The target is an N-acetyltransferase from Veillonella sp.

Target sequence: MLDLIITVHDEANVGEIHAYTQDNVLAGRITYVKNDAHHITIEHTYVEEAFNGQGVGGQLVKAAIEYCEANNIKITPVCPYVVHYFEKHADEVASVLYK

Starting nanobody, numbered sequentially along the chain: QVQLQESGGGLVQAGGSLRLSCAASGRTSRSAAMGWFRQAPGKEREFVTAINWIGGSTNYADSVKGRFTISRDNAKNTAYLQMNSLKPEDTAVYYCAGSFLNSPTQAELYTYWGQGTQVTVSS

Here is the predicted structure of the unmutated complex.
């Protein structure tokens, strides 16, 4: 529904995935720590109050999965939103779930 | 799952023009940039150009500056490559790609890839 543009901001030990509207307004973000070159832990998901209920969180998680698949990165979800997403979409996340 | 589909390739004489299209479909989110790479037989894949969805800034390889123009249609989630003054050395398979980063030139930084479209420039 909401048309979002996803950017990744990856640093040495941490990173973020941001969702912007086409007018460059931040709608939400995911924060993660890098356990190693092939493993991240997603700690927080933030959705700006003005964008609640518009699918921003789901789009962020889907983007994280796609980014991690392409870069051979596995995910440990800690953020409650992402934990719930992984439980509900087990088949989709199997490729990136860290064991 | 995002899918990228190129179209508009073909055979053209040197000096001619072609316009390639790259349509993105699948999940509702889009990457930060869409770009074009090309690969000629026996050569490494090389960066051609990219455009950012926000702001519209562009980046061009030196070999195509002044001849190629990248543009976008945000409503259609589509990028276009206008190729003018084509030369035989432009012959290659052209790949559309999407990245979560600002118009990177390295293929490794692109997350989504199309299947490619052949462009052949005859002398």
């Amino acid at each position: 529904m909401l048309d979002l543009i996803i950017t990744v901001h990856d640093e040495a030990n941490v990173g973020e995935i941001h969702a912007y509207t086409q007018d460059n307004v931040l709608a939400g973000r995911i924060t993660y720590v890098k356990n190693d070159a092939h493993h991240i832990t997603i700690e927080h998901t933030y959705v700006e109050e003005a964008f609640n209920g518009q699918g921003v969180g789901g789009q962020l998680v889907k983007a994280a999965i796609e980014y991690c698949e392409a870069n051979n990165i596995k995910i440990t979800p800690v953020c409650p939103y992402v934990v719930h997403y992984f439980e509900k979409h087990a088949d989709e996340v199997a490729s990136v779930l860290y064991k | 799952q995002v899918q990228l589909q190129e179209s508009g390739g073909g055979l053209v004489q040197a000096g001619g023009s072609l316009r390639l299209s790259c349509a993105a479909s699948g999940r509702t989110s889009r990457s930060a940039a869409m770009g074009w790479f090309r690969q000629a037989p026996g050569k490494e894949r090389e960066f051609v150009t990219a455009i950012n969805w926000i702001g519209g800034s562009t980046n061009y390889a030196d070999s195509v500056k002044g001849r190629f123009t990248i543009s976008r249609d945000n409503a259609k989630n589509t990028a276009y490559l206008q190729m003018n003054s084509l030369k035989p050395e432009d012959t290659a398979v052209y790949y559309c790609a999407g990245s979560f980063l600002n118009s990177p030139t390295q293929a490794e930084l692109y997350t989504y890839w199309g299947q490619g479209t052949q462009v052949t420039v005859s002398s």

All structures and effects described here are computed predictions, not measurements, and real binding may differ.

T28→I/A32→G in the binder's CDR1 is expected to lower affinity for the target. In the starting design, T28 hydrogen-bonds to target Q59, while A32 pairs its backbone with target I6 and rests against T7. The variant cannot be placed reliably on the target. Isoleucine lacks threonine's hydroxyl and glycine may loosen the backbone pairing, so either could be responsible.

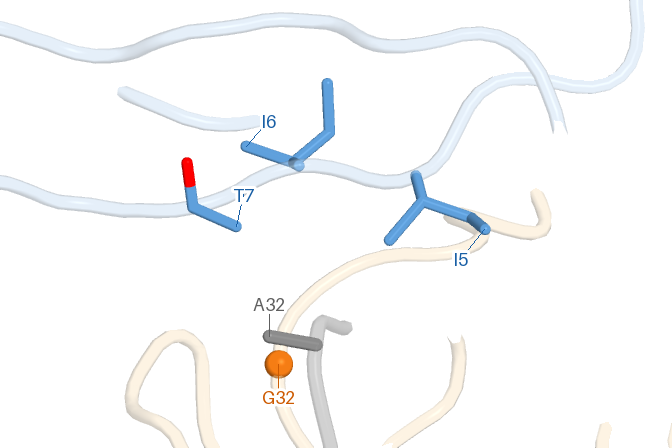
A32→G near target I5, I6 and T7, overlaid on the earlier pose, with the old side chain gray, the new one orange and target residues blue. Only one of the repeated predictions is pictured each time, with dashes for its possible hydrogen bonds; some don't hold up in repeat predictions, and the text doesn't count them.

In simulations of the complex, the A32→L/F100→Q variant is predicted to bind less favorably than the starting design and has no dependable pose. F100, in CDR3, originally lies against target I6, V8, A63 and Y67 and forms a backbone hydrogen bond with V8. Polar glutamine probably suits this hydrophobic patch poorly, and leucine may crowd the space beside target T7.

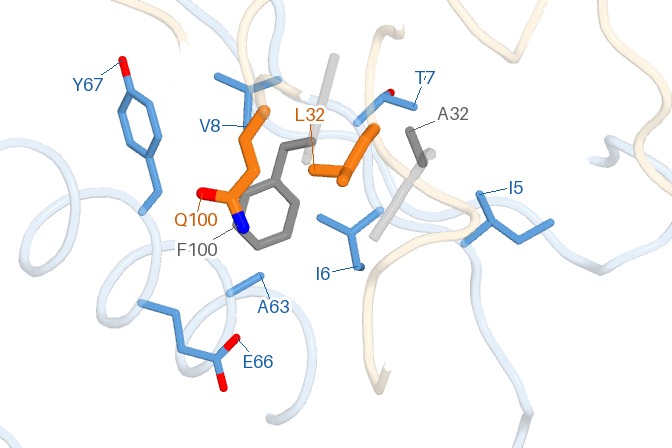
F100→Q and A32→L with target I5 to V8, A63, E66 and Y67.

It would seem that S31→L/A32→G/W53→G leaves predicted affinity lower, again with an uncertain pose. Binder S31 only grazes target I5 and I6, whereas W53 in CDR2 covers I5. Removing that large ring plausibly costs hydrophobic contact, though its effect cannot be separated from the CDR1 substitutions.

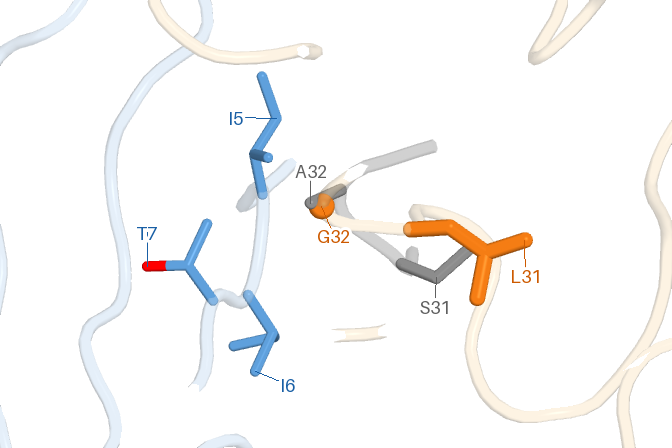
A32→G and S31→L beside target I5, I6 and T7.

R30→K/N102→E makes predicted binding stronger, and this variant becomes the best design so far. In CDR1, lysine keeps arginine's salt bridge to target D3 and its backbone hydrogen bonds with L4 and I6, while giving up contact with I5. Binder position 102, in CDR3, has no lasting contact before or after. Framework residue N74 gains a hydrogen bond to target Q22, which may contribute.

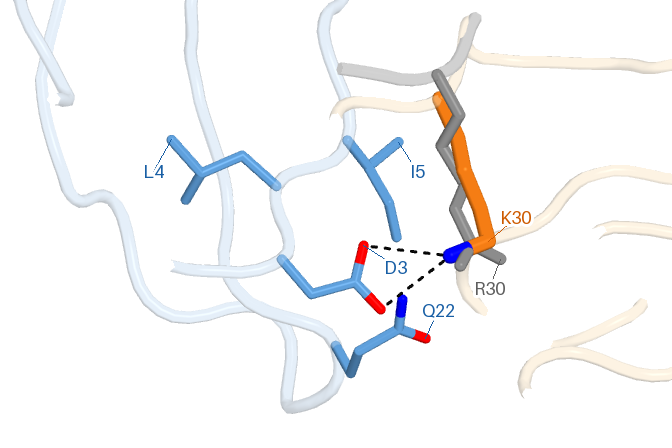
R30→K with target D3, L4, I5 and Q22.

The computed verdict on S31→R/L101→G is greatly reduced binding, with no trustworthy placement. Glycine removes the CDR3 side chain that leans on target V8. Arginine puts a long, charged group where serine just brushes target I5 and I6, possibly disturbing the backbone pairing on either side.

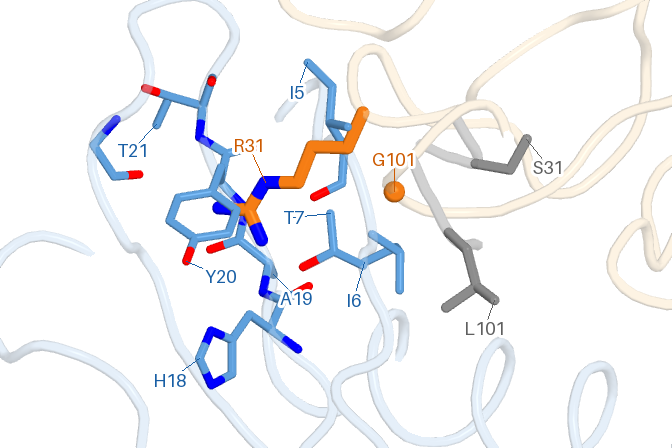
S31→R and L101→G overlaid on the earlier pose, with target I5 to T7, H18 to T21 and V25.

L101→F/S103→K in CDR3 is expected to raise affinity, and both substitutions are carried forward. Leucine at 101 reaches only target V8, while phenylalanine extends to D10 and Y67 as well. Position 103 stays clear of the target as either residue. The broader aromatic surface is therefore the likelier cause, although it is not tested alone.

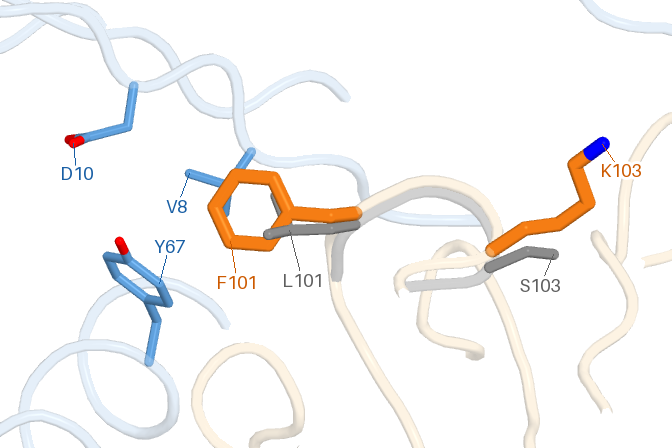
L101→F and S103→K with target V8, D10 and Y67.

In simulations, the S31→E/E108→Y variant is predicted to bind far less favorably than the best design so far, and its position on the target is unresolved. Both original residues are marginal, with S31 near target I5 and I6 and CDR3 residue E108 near target N71. Such faint contacts do not explain the loss, though position 31 may have little room for a larger side chain.

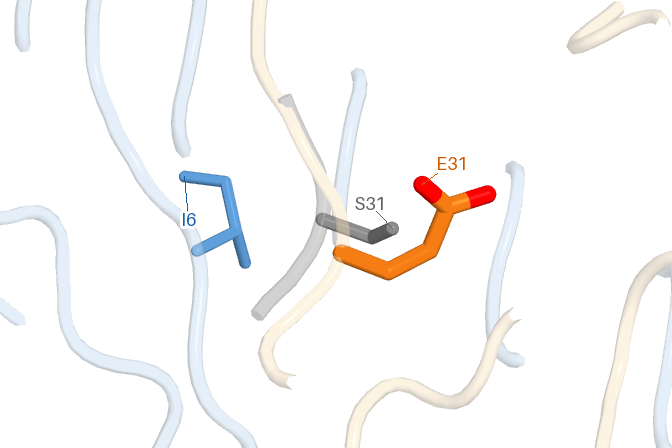
S31→E beside target I6.

It would seem that T28→M/S29→R leaves predicted affinity much lower. Binder position 28 makes no persistent contact in either form here. S29 sits against target L4 and I6, whereas arginine keeps I6 and stretches to K62, A63 and E66. It forms a salt bridge with E66 but lies close to the like charge of K62. Meanwhile, binder R27 loses its own bridge to E66, K30 its backbone bond with L4, and F100 its contact with A63. The new ion pair appears to come at the expense of established interactions.

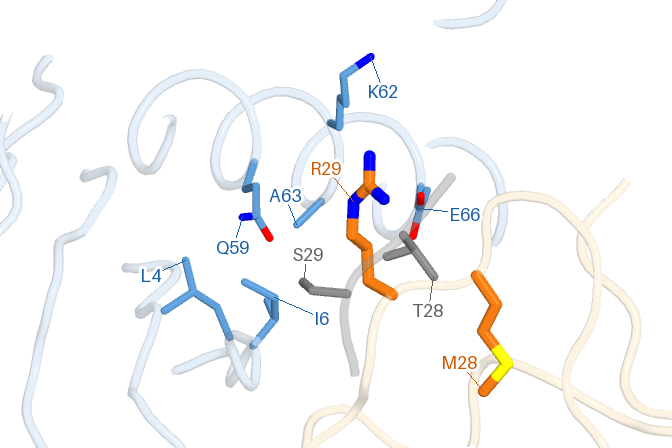
S29→R and T28→M with target L4, I6, Q59, K62, A63 and E66.

W53→Q/F100→G/F101→M makes predicted binding much weaker and leaves no credible pose. The variant loses the ring over target I5 and both CDR3 rings that cover the surface around V8 and Y67. Together, the replacements probably offer too little hydrophobic surface to hold the binder in place.

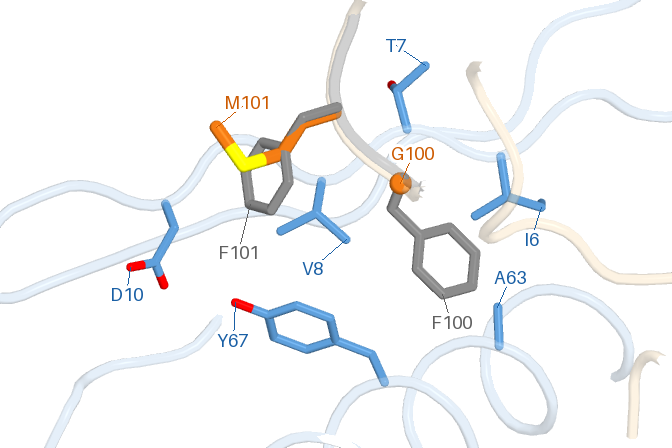
F100→G and F101→M overlaid on the earlier pose, with target I6 to V8, D10, A63 and Y67.

The computed verdict on A33→S/I54→H is improved binding, making this the best design so far. In CDR2, histidine keeps isoleucine's contacts with target I5, Y20 and N24 and adds a hydrogen bond to N24, a plausible source of the gain. Position 33 in CDR1 remains off the target. Elsewhere, binder F100 trades target A63 for E66, S29 slips away from L4, and T111 leaves A70.

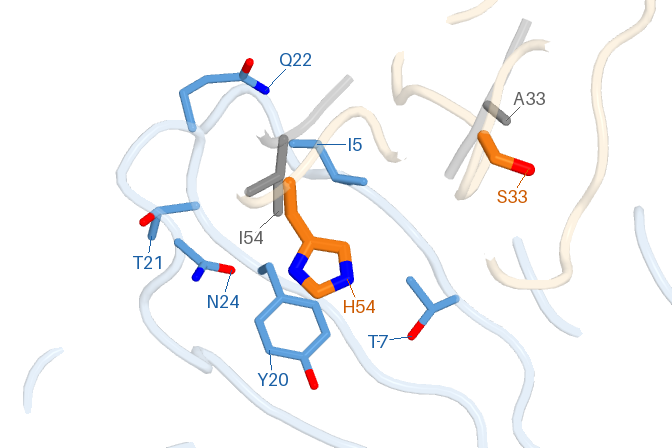
I54→H and A33→S with target I5, T7, Y20, T21, Q22 and N24.

T28→S/A32→L is expected to lower affinity sharply, and the binder cannot be positioned with confidence. T28 only skims target D3 and Q59 at this stage, so suspicion falls on A32, which pairs with I6 and touches T7. Every variant with glycine or leucine there loses its pose, suggesting a snug fit for alanine, though each also carries other substitutions.

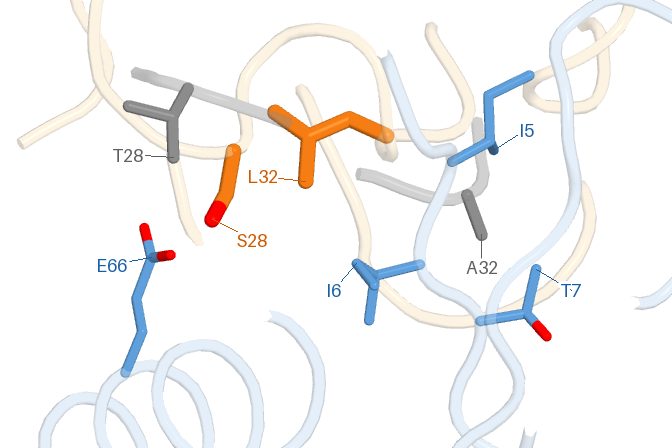
T28→S and A32→L overlaid on the earlier pose, with target I5, I6, T7 and E66.

In simulations, the K30→R/F101→Q variant is predicted to bind less favorably than the best design so far. Arginine retains the salt bridge to target D3, the contact with I5 and the backbone bond with I6, but loses the bond with L4. Glutamine hardly reaches target V8 and D10 and abandons Y67, consistent with a preference for a ring at 101. The bridge from binder R27 to target E66 also disappears.

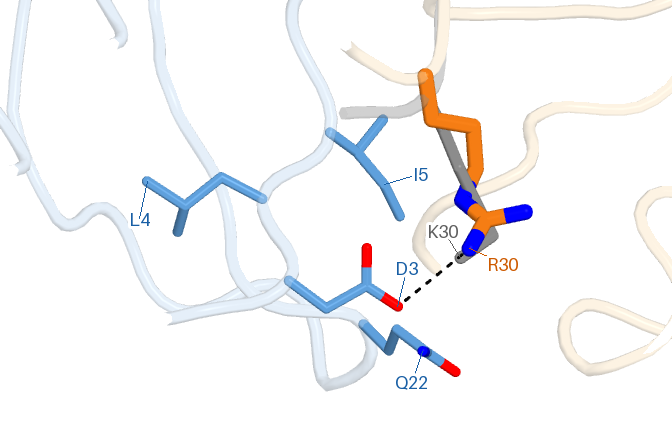
K30→R with target D3, L4, I5 and Q22.

It would seem that S29→N/G55→L leaves predicted affinity much lower. Asparagine turns light contact with target L4 and I6 into closer packing and hydrogen-bonds to Q59. Leucine settles against target N24, and binder T111 regains A70. These added contacts do not account for the result. One possibility is that CDR2 needs a backbone shape at 55 that glycine adopts more easily.

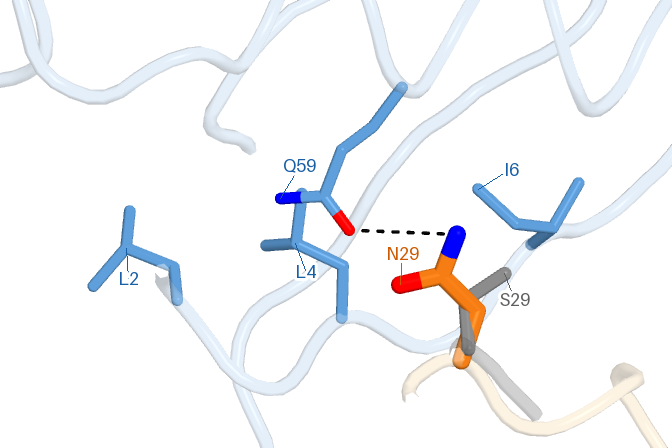
S29→N with target L2, L4, I6 and Q59.

K30→M/E102→Q makes predicted binding weaker. Methionine preserves the backbone bonds with target L4 and I6 and the contact with I5, but cannot form the salt bridge to D3. Position 102 loses its faint contact with target T7 and H9. Binder R27, T28 and S29 gain packing against target E66, M1 and L4, respectively, while H54 loses I5, Y20 and its hydrogen bond to N24. That loosening of CDR2 may matter more than the missing charge.

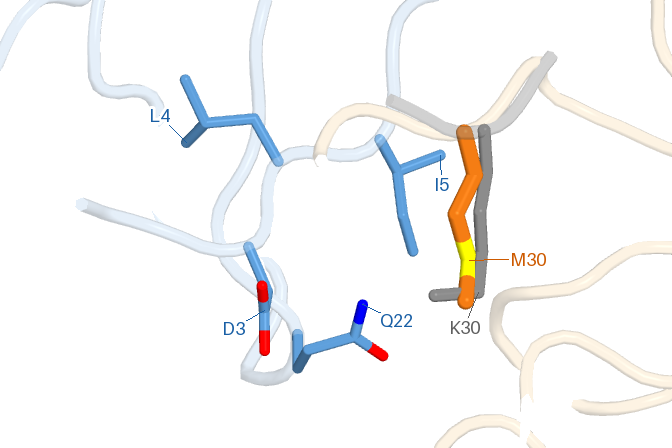
K30→M with target D3, L4, I5 and Q22.

The computed verdict on H54→Q/F100→M/E102→N is greatly reduced binding, without a reliable pose. Binder E102 is peripheral, but H54 lies against target I5, Y20 and N24, and F100 against V8, E66 and Y67. Replacing both rings with flexible chains may weaken the CDR2 and CDR3 footholds at once.

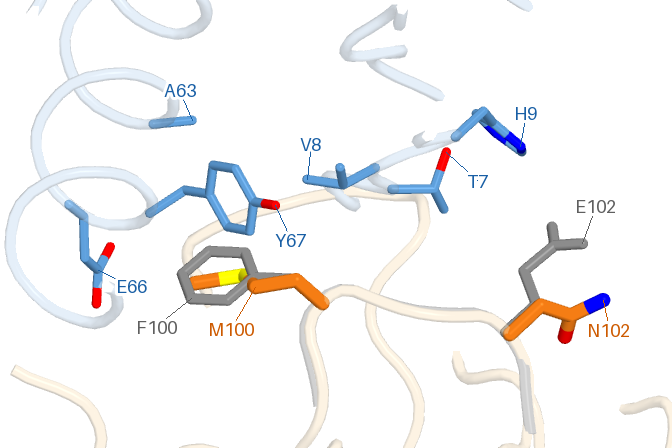
F100→M and E102→N overlaid on the earlier pose, with target T7 to H9, A63, E66 and Y67.

K30→L/H54→L/F100→Y is expected to raise affinity, and all three substitutions enter the best design so far. Tyrosine keeps the backbone bond with target V8, covers I6, V8, A63 and Y67, and hydrogen-bonds to E66, which binder Y112 ceases to do. Its ring suits the hydrophobic patch, and its hydroxyl suits the acidic edge. L30 keeps the backbone pairing and the contact with target I5, while L54 still meets I5, Y20 and N24. Binder S29 also closes on target L4 and I6, and T111 on E66. The salt bridge to D3 and the hydrogen bond to N24 are both gone, so neither appears essential, although no single substitution can be credited with the gain.

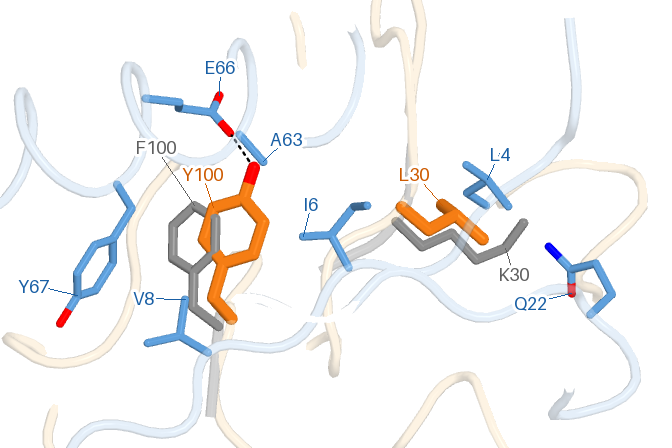
F100→Y and K30→L with target L4, I6, V8, Q22, A63, E66 and Y67.

In simulations, the R27→F/S29→G variant is predicted to bind far less favorably than the best design so far. Phenylalanine gives up the salt bridge to target E66 and finds no stable partner, and glycine retains little of serine's contact with L4 and I6. Binder T28 gains hydrogen bonds to Q59 and E66, but Y100 loses A63 and its bond to E66, and F101 loses Y67. The CDR1 changes thus seem to unsettle CDR3 as well.

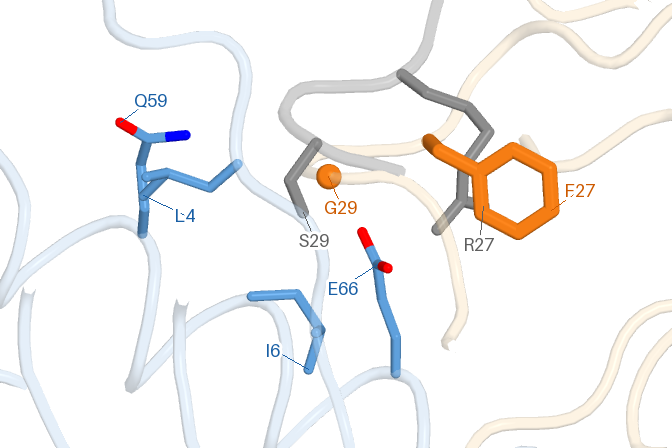
S29→G and R27→F with target L4, I6, Q59 and E66.

It would seem that Y100→L/F101→R leaves predicted affinity much lower. Leucine keeps the backbone bond with target V8 and the packing against I6, V8 and Y67, but loses A63 and the hydrogen bond to E66. Arginine replaces phenylalanine's broad contact with a hydrogen bond to Y67. Binder S29 and Y112 gain hydrogen bonds to target Q59 and E66, respectively, but these apparently cannot make up for the rings.

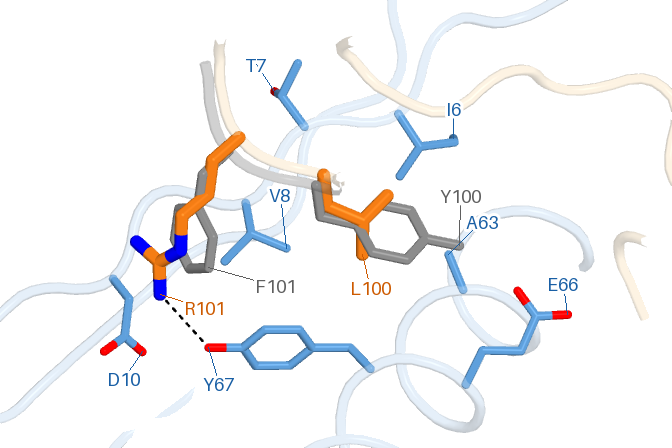
Y100→L and F101→R with target I6 to V8, D10, A63, E66 and Y67.

The best design overall carries R30→L/A33→S/I54→L/F100→Y/L101→F/N102→E/S103→K. It has a confidently modelled interface and is predicted to bind far better than the starting design.

Final sequence: QVQLQESGGGLVQAGGSLRLSCAASGRTSLSASMGWFRQAPGKEREFVTAINWLGGSTNYADSVKGRFTISRDNAKNTAYLQMNSLKPEDTAVYYCAGSYFEKPTQAELYTYWGQGTQVTVSS

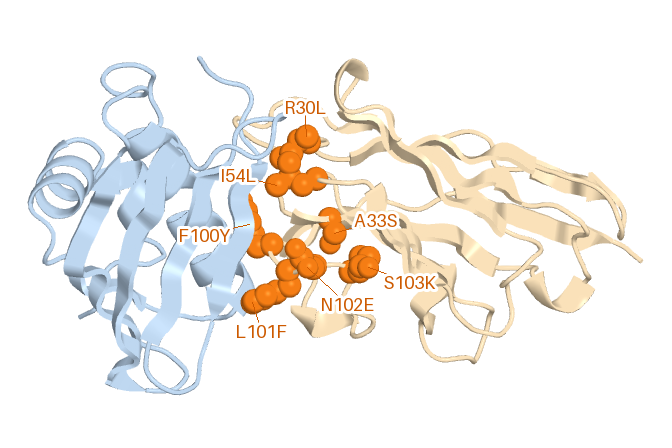
The final complex, with the target pale blue, the binder pale orange and side chains that differ from the start as orange spheres.

For this target, the predictions favor backbone pairing along its N-terminal segment, from binder positions 30 and 32 to L4 and I6 and from position 100 to V8. Around that pairing, they favor aromatic side chains in CDR3: tyrosine at 100, spanning the hydrophobic patch and reaching target E66, and phenylalanine at 101, over V8, D10 and Y67. Target I5 is best covered by leucine at 30, tryptophan at 53 and leucine at 54, which also meets Y20 and N24. Arginine at 27 supplies the salt bridge to E66, with support from binder N74 at target Q22 and T111 at E66 and A70.

The favored designs keep S29, S31, A32 and G55 small and unchanged, though the evidence comes from combined substitutions. The predictions argue against losing the rings at 100 and 101, placing a positive charge beside target K62, or adding polar contacts at the cost of existing packing and backbone hydrogen bonds.